Researcher: The target is an RNA polymerase alpha subunit C-terminal domain-containing protein from Prevotella.

Target sequence: MVQGEIELSEEMKQILSTSIYDVGFSRRTINALGNADLRYIKEVVNLTDGQLLRVPNFGRTCLEEVKNYAKEKGLIVGGKY

Starting minibinder: HPMLEKAERMIAEIDKKIAIVDRMIARAKGMPRSKGITKILTTLKNTKNDLHLQRYAIIKMINQ

In silico complex, binder last:
Amino acid sequence: MVQGEIELSEEMKQILSTSIYDVGFSRRTINALGNADLRYIKEVVNLTDGQLLRVPNFGRTCLEEVKNYAKEKGLIVGGKY
Amino acid sequence: HPMLEKAERMIAEIDKKIAIVDRMIARAKGMPRSKGITKILTTLKNTKNDLHLQRYAIIKMINQ
Repeated sequence: MVQGEIELSEEMKQILSTSIYDVGFSRRTINALGNADLRYIKEVVNLTDGQLLRVPNFGRTCLEEVKNYAKEKGLIVGGKY
Repeated sequence: HPMLEKAERMIAEIDKKIAIVDRMIARAKGMPRSKGITKILTTLKNTKNDLHLQRYAIIKMINQ
């Protein structure tokens, strides 16, 4: 059992293992995340807003795409997954 | 099964291209910094991202 912050269901574990290439992000967002070696949703949502905005070519439009996806799936950008 | 064999061949071809692009990225990273090298790296990484998108599209198709 995970100690600490977030209790993970099996469904949540599957969502976190989703490739960034499978979620319908724009090509700009894919290029920014992939070029930063962020391949899976878990890696992306474990970064804070500020950390993501420091990714080269990752701007506020890209952040909104990630936040919209996270909200749809019940994830929090900057979570501890 | 012929459909799965075709998909496996397509994935294998994409993986060959990713390996080539990765080697080109590694070579470019070993070169002196310049605006030209930076542009080459960006192009190569974008190509790698496109190849990954193609690869996952095939995987999604065979898992439907």

Modeller: All structures and effects on binding here are computed predictions, not measurements.

Researcher: Does the binder with Glu8→Lys and Tyr56→Leu bind less well than the starting design?

Modeller: Yes, it is predicted to bind less well. Binder Tyr56, on helix 2, rests against target Ser19 and Tyr21, while Glu8, on helix 1, has no steady partner. The variant cannot be placed confidently. Losing the ring may matter, but the mutations aren't separated.

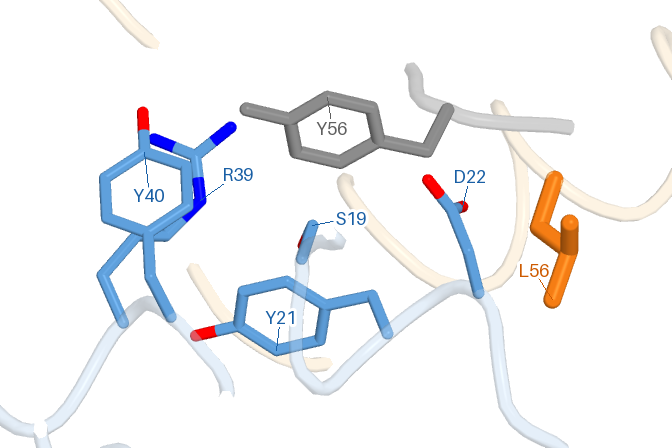
Tyr56→Leu near target Ser19 and Tyr21, with the old side chain gray, the new one orange and target residues blue. Here and below, any dashes link polar atoms that lie close in one sampled model; a bond that most other predictions lack is treated as absent in the text.

Researcher: Would you keep or drop Asn49→Tyr, Tyr56→Gln and Lys60→Gln together?

Modeller: Drop them; predicted binding suffers badly. In the current lead, still the starting design, Asn49 hydrogen-bonds to target Tyr21, Asn31 and Asn35, and binder Lys60 touches target Asp22. With three helix 2 contact residues changed, no reliable pose emerges.

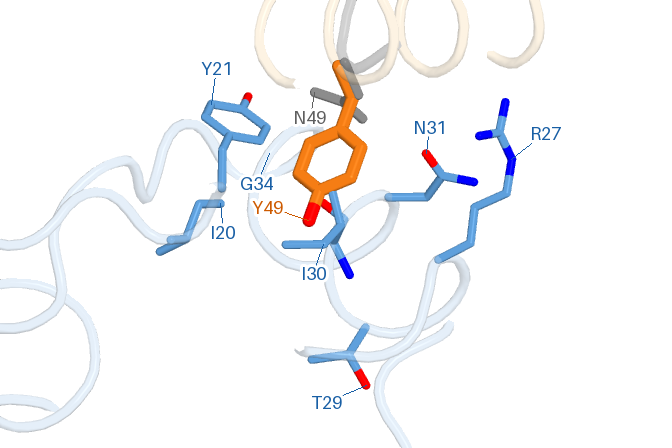
Asn49→Tyr, overlaid on the earlier pose, near target Tyr21, Asn31 and Gly34.

Researcher: Would you expect Lys45→Ile with His52→Glu to loosen the binder's hold?

Modeller: Yes, the modelled hold loosens greatly. On helix 2, Lys45 lies against target Asn35, and His52 against target Tyr21. The pair removes a positive charge and trades a ring for an acid, but the variant's placement is too uncertain to show which hurts.

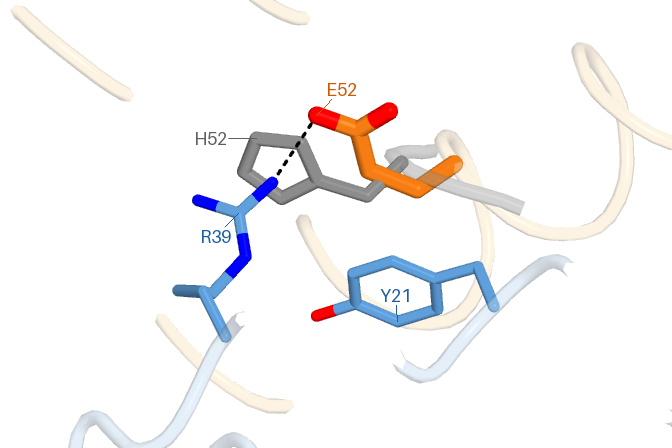
His52→Glu beside target Tyr21 and Arg39.

Researcher: Does the variant with Asn49→Tyr alone bind less well than the current lead?

Modeller: Yes, far less well in the prediction, with no dependable pose. The binder's small amide serves three hydrogen-bond partners while sitting against target Gly34, so I infer that a bulky ring cannot fit and replace those bonds.

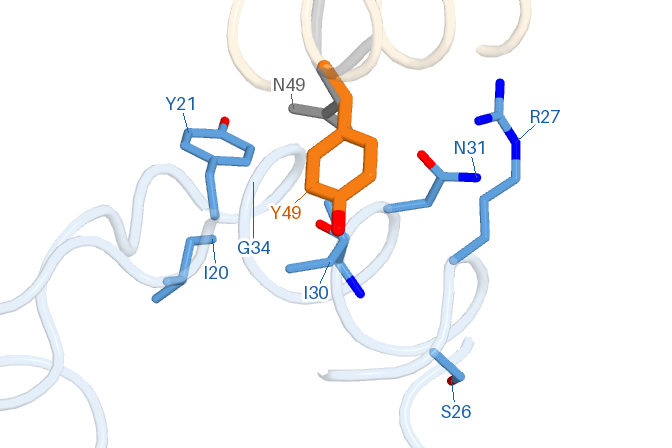
Asn49→Tyr alone, overlaid on the earlier pose, near target Tyr21, Ile30, Asn31 and Gly34.

Researcher: Would you keep Asn46→Phe?

Modeller: Drop it; predicted binding suffers. Binder Asn46, on helix 2, hydrogen-bonds to target Asn35. Phenylalanine's side chain cannot do that, which may be why the docking becomes uncertain.

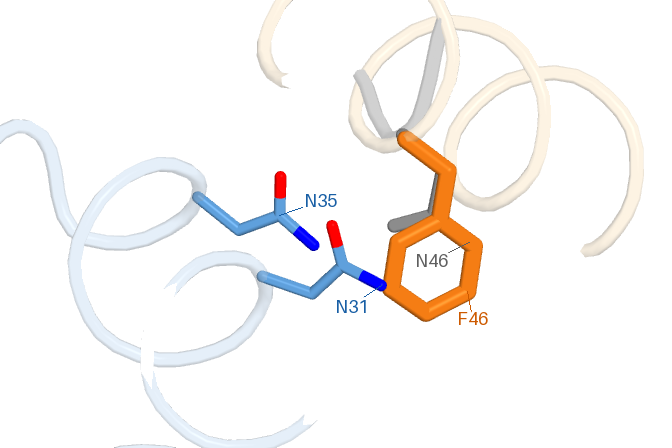
Asn46→Phe, overlaid on the earlier pose, near target Asn31 and Asn35.

Researcher: Would Asn46→Tyr with His52→Ser loosen the hold?

Modeller: Yes, it is expected to loosen. The binder gives up both an amide that bonds to target Asn35 and a ring that meets target Tyr21. Either loss could matter, and there is no trustworthy new pose to inspect.

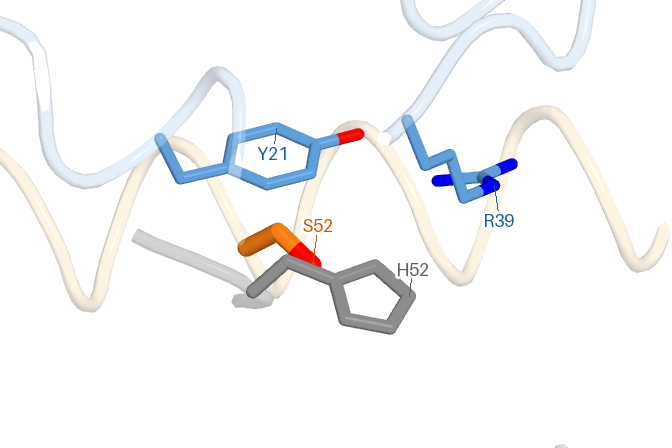
His52→Ser beside target Tyr21 and Arg39.

Researcher: Does Lys45→Gln with Tyr56→Lys weaken binding?

Modeller: Yes, predicted binding is much weaker. The original residues lean on target Asn35, Ser19 and Tyr21. A flexible lysine may be a poor substitute for a flat ring, though the variant's contacts are unresolved and glutamine could share the blame.

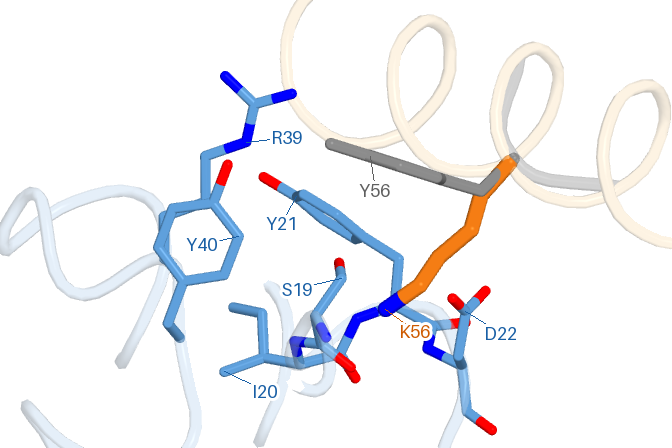
Tyr56→Lys, overlaid on the earlier pose, near target Ser19, Tyr21 and Asp22.

Researcher: Keep or drop Leu53→Asn with Tyr56→Thr?

Modeller: Drop them; computed binding falls sharply, and no clear pose remains. Binder Leu53, on helix 2, nestles against target Tyr21 and Ile30. Putting small polar groups there and at 56 probably strips hydrophobic cover from this patch.

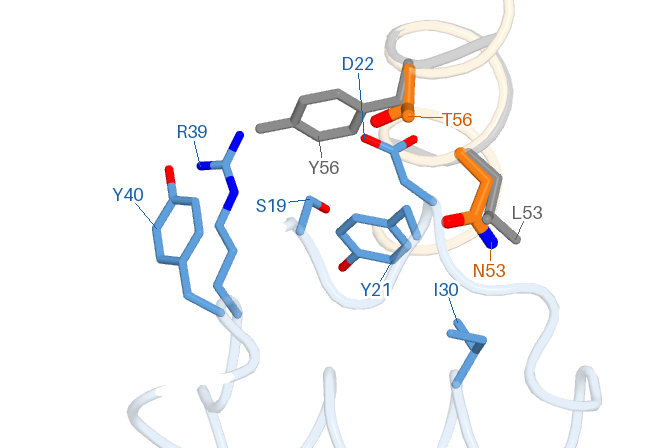
Leu53→Asn and Tyr56→Thr, overlaid on the earlier pose, near target Ser19, Tyr21 and Ile30.

Researcher: Would you expect His52→Met, Tyr56→His and Lys60→Tyr to loosen the hold?

Modeller: No, the predicted hold is about unchanged. Binder Met52 still meets target Tyr21, and binder His56 touches target Tyr21 and Asp22. Tyr60 loses lysine's contact with that aspartate. These positions seem to tolerate change when packing around target Tyr21 survives. The starting design remains the current lead.

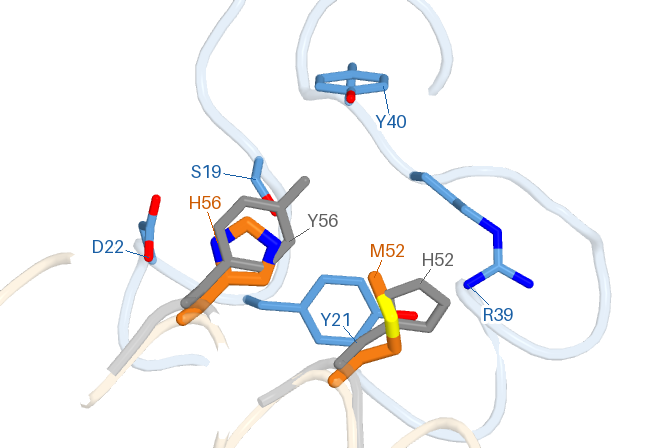
His52→Met and Tyr56→His around target Tyr21 and Asp22.

Researcher: Does the variant with Lys45→Glu and Asp50→Arg bind less well?

Modeller: Yes, less well by prediction. Binder Asp50, on helix 2, forms a salt bridge with target Arg27, which an arginine would presumably repel. But two charges reverse together and the pose is unreliable, so neither can be singled out.

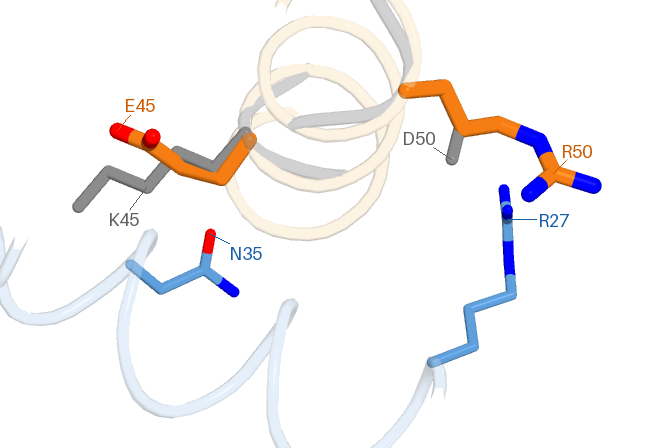
Lys45→Glu and Asp50→Arg, overlaid on the earlier pose, near target Arg27 and Asn35.

Researcher: Would you keep Lys45→Leu, Lys48→Tyr and Tyr56→Gly?

Modeller: Keep them; predicted binding improves, making this the current lead. On helix 2, Lys48 has no steady partner, whereas Tyr48 lies against target Tyr21 and Arg39. Binder Leu45 touches target Asp37 as well as Asn35, while Gly56 gives up the old ring's contacts.

The pose also shifts, bringing helix 1 to target Arg39: the binder's own Asp22 forms a salt bridge with it, Ile25 touches it, and Lys29 puts a like charge nearby. Binder Asp50 loses target Arg27, and binder Leu53 leaves target Tyr21. This round cannot credit any single mutation.

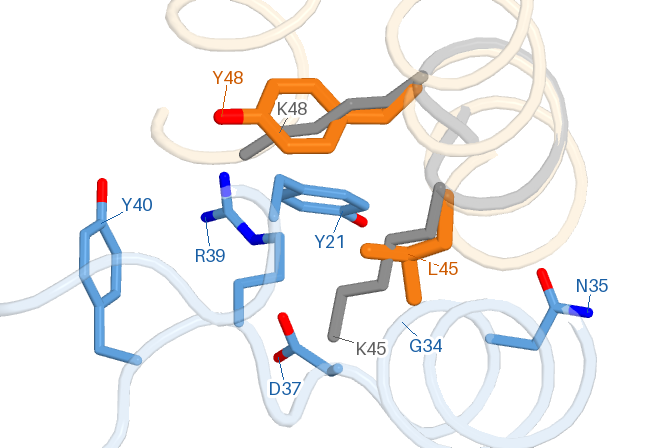
Lys45→Leu and Lys48→Tyr near target Tyr21, Asn35, Asp37 and Arg39, with the old binder overlaid on the new pose.

Researcher: Would the reversal Leu45→Lys loosen the hold?

Modeller: No, the modelled hold tightens greatly, and this becomes the current lead. Lysine still rests on target Asn35, but adds a hydrogen bond to its backbone and a salt bridge with target Asp37, both beyond leucine's side chain.

Elsewhere, binder Asn46 bonds to target Asn35, binder Tyr48 bonds to target Arg39, and binder Asp50 regains target Arg27. Binder Ile25 and Lys29 leave Arg39, the latter probably easing repulsion.

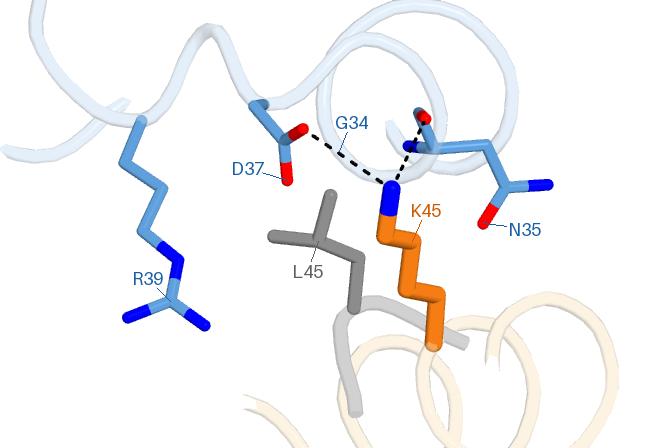
Leu45→Lys beside target Asn35 and Asp37.

Researcher: Does the Tyr48→His variant bind less well than the current lead?

Modeller: Yes, predicted binding is far weaker, with no convincing pose. Tyrosine spans target Tyr21 and Arg39 and hydrogen-bonds to the latter. Histidine's smaller ring may lack the reach for both jobs.

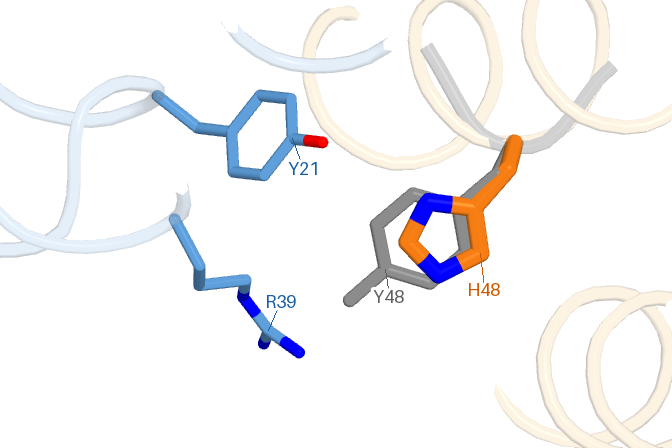
Tyr48→His beside target Tyr21 and Arg39.

Researcher: Would you keep or drop Tyr48→Leu?

Modeller: Drop it; computed binding suffers heavily. Leucine only grazes target Arg39, and binder Asp22 loses its salt bridge to that residue. Binder Asn49 and Leu53 settle against target Tyr21 without making up the loss. Hydrophobicity alone seems insufficient at 48.

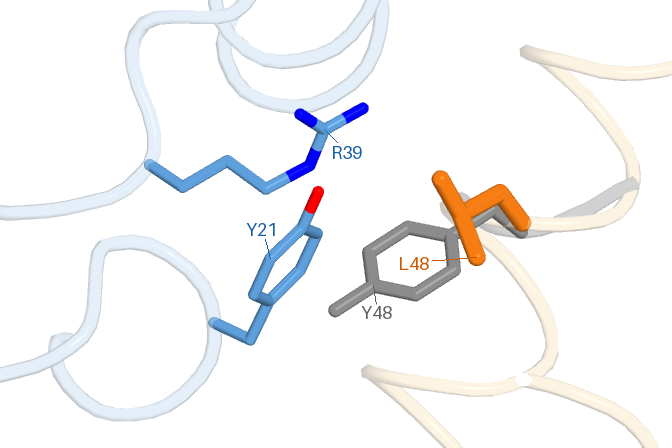
Tyr48→Leu beside target Tyr21 and Arg39.

Researcher: Would Lys29→Ser, Tyr48→Leu and Asn49→Gly together loosen the hold?

Modeller: Yes, the predicted hold is much looser. Binder Ser29 loses the salt bridge that lysine makes with target Asp37. Binder Leu48 touches target Tyr21 but not Arg39, and Gly49 trades hydrogen bonds to target Tyr21, Asn35 and the Asn31 backbone for faint contacts. The binder's Asp22 salt bridge and Lys45 bond to the target backbone also go. Since Tyr48→Leu is very costly alone, the others' share is unclear.

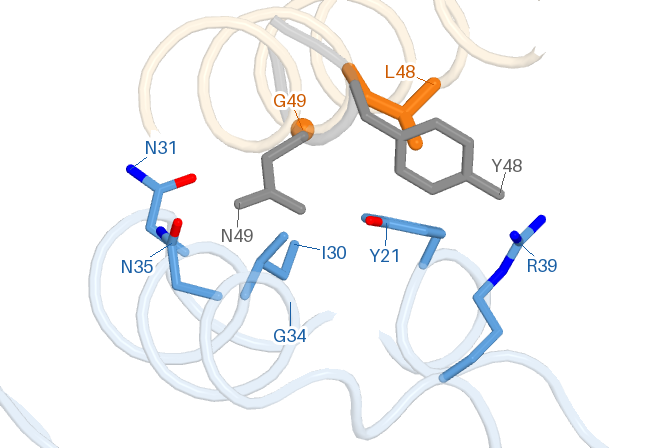
Asn49→Gly and Tyr48→Leu near target Tyr21, Asn31, Asn35 and Arg39.

Researcher: Does the variant with Ile37→Arg and Gly56→Tyr bind less well?

Modeller: No, it is predicted to bind better and becomes the current lead. Where glycine has no steady contact, the restored Tyr56 lies against target Asp22 and Gly24, different partners from those at the start. Binder position 37, on helix 2, has no lasting contact either way. The ring is the likelier contributor, though it isn't tested alone.

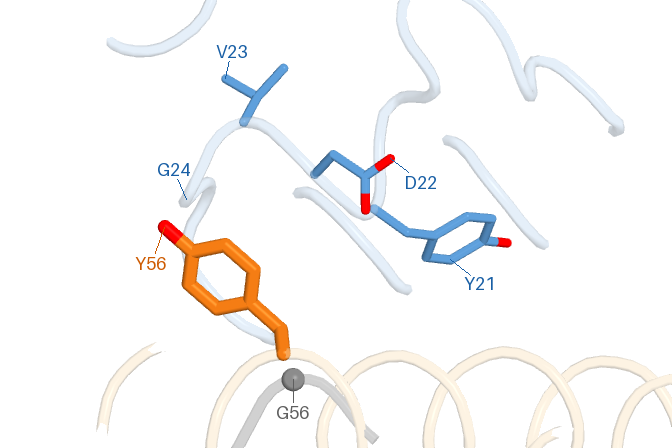
Gly56→Tyr near target Asp22 and Gly24.

Researcher: Which design is best overall?

Modeller: This one, with a confident modelled interface and far better predicted binding than the start. Its net mutations are Ile37→Arg and Lys48→Tyr.

Final sequence: HPMLEKAERMIAEIDKKIAIVDRMIARAKGMPRSKGRTKILTTLKNTYNDLHLQRYAIIKMINQ

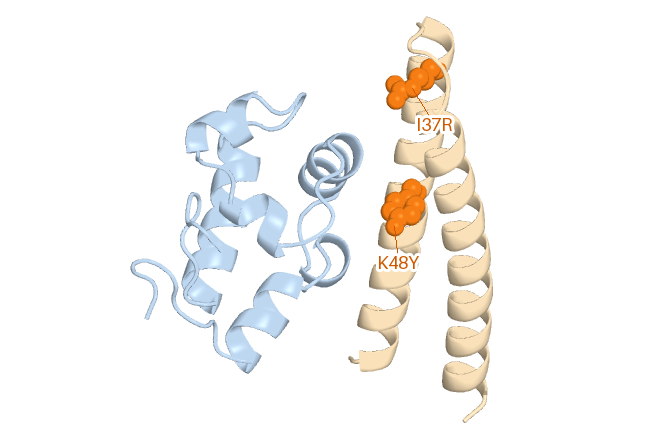
The final complex, with the target pale blue, the binder pale orange and the changed side chains, Arg37 and Tyr48, as orange spheres.

Researcher: What does this target want from a binder?

Modeller: The predictions favor an interface carried by helix 2. The clearest preferences are lysine at 45, for target Asp37 and the Asn35 backbone; tyrosine at 48, for target Tyr21 and Arg39; and small amides at 46 and 49, hydrogen-bonding around target Asn35.

With less direct support, they favor leucine at 53 against target Ile30, histidine or methionine at 52 against target Tyr21, and a ring at 56. Complementary charges complete the site: binder Asp50, Asp22 and Lys29 pair with target Arg27, Arg39 and Asp37, respectively.

They disfavor bulky aromatics at 46 or 49, histidine or leucine at 48, losing the positive charge at 45 and, more tentatively, a polar residue at 53 or a positive one at 50.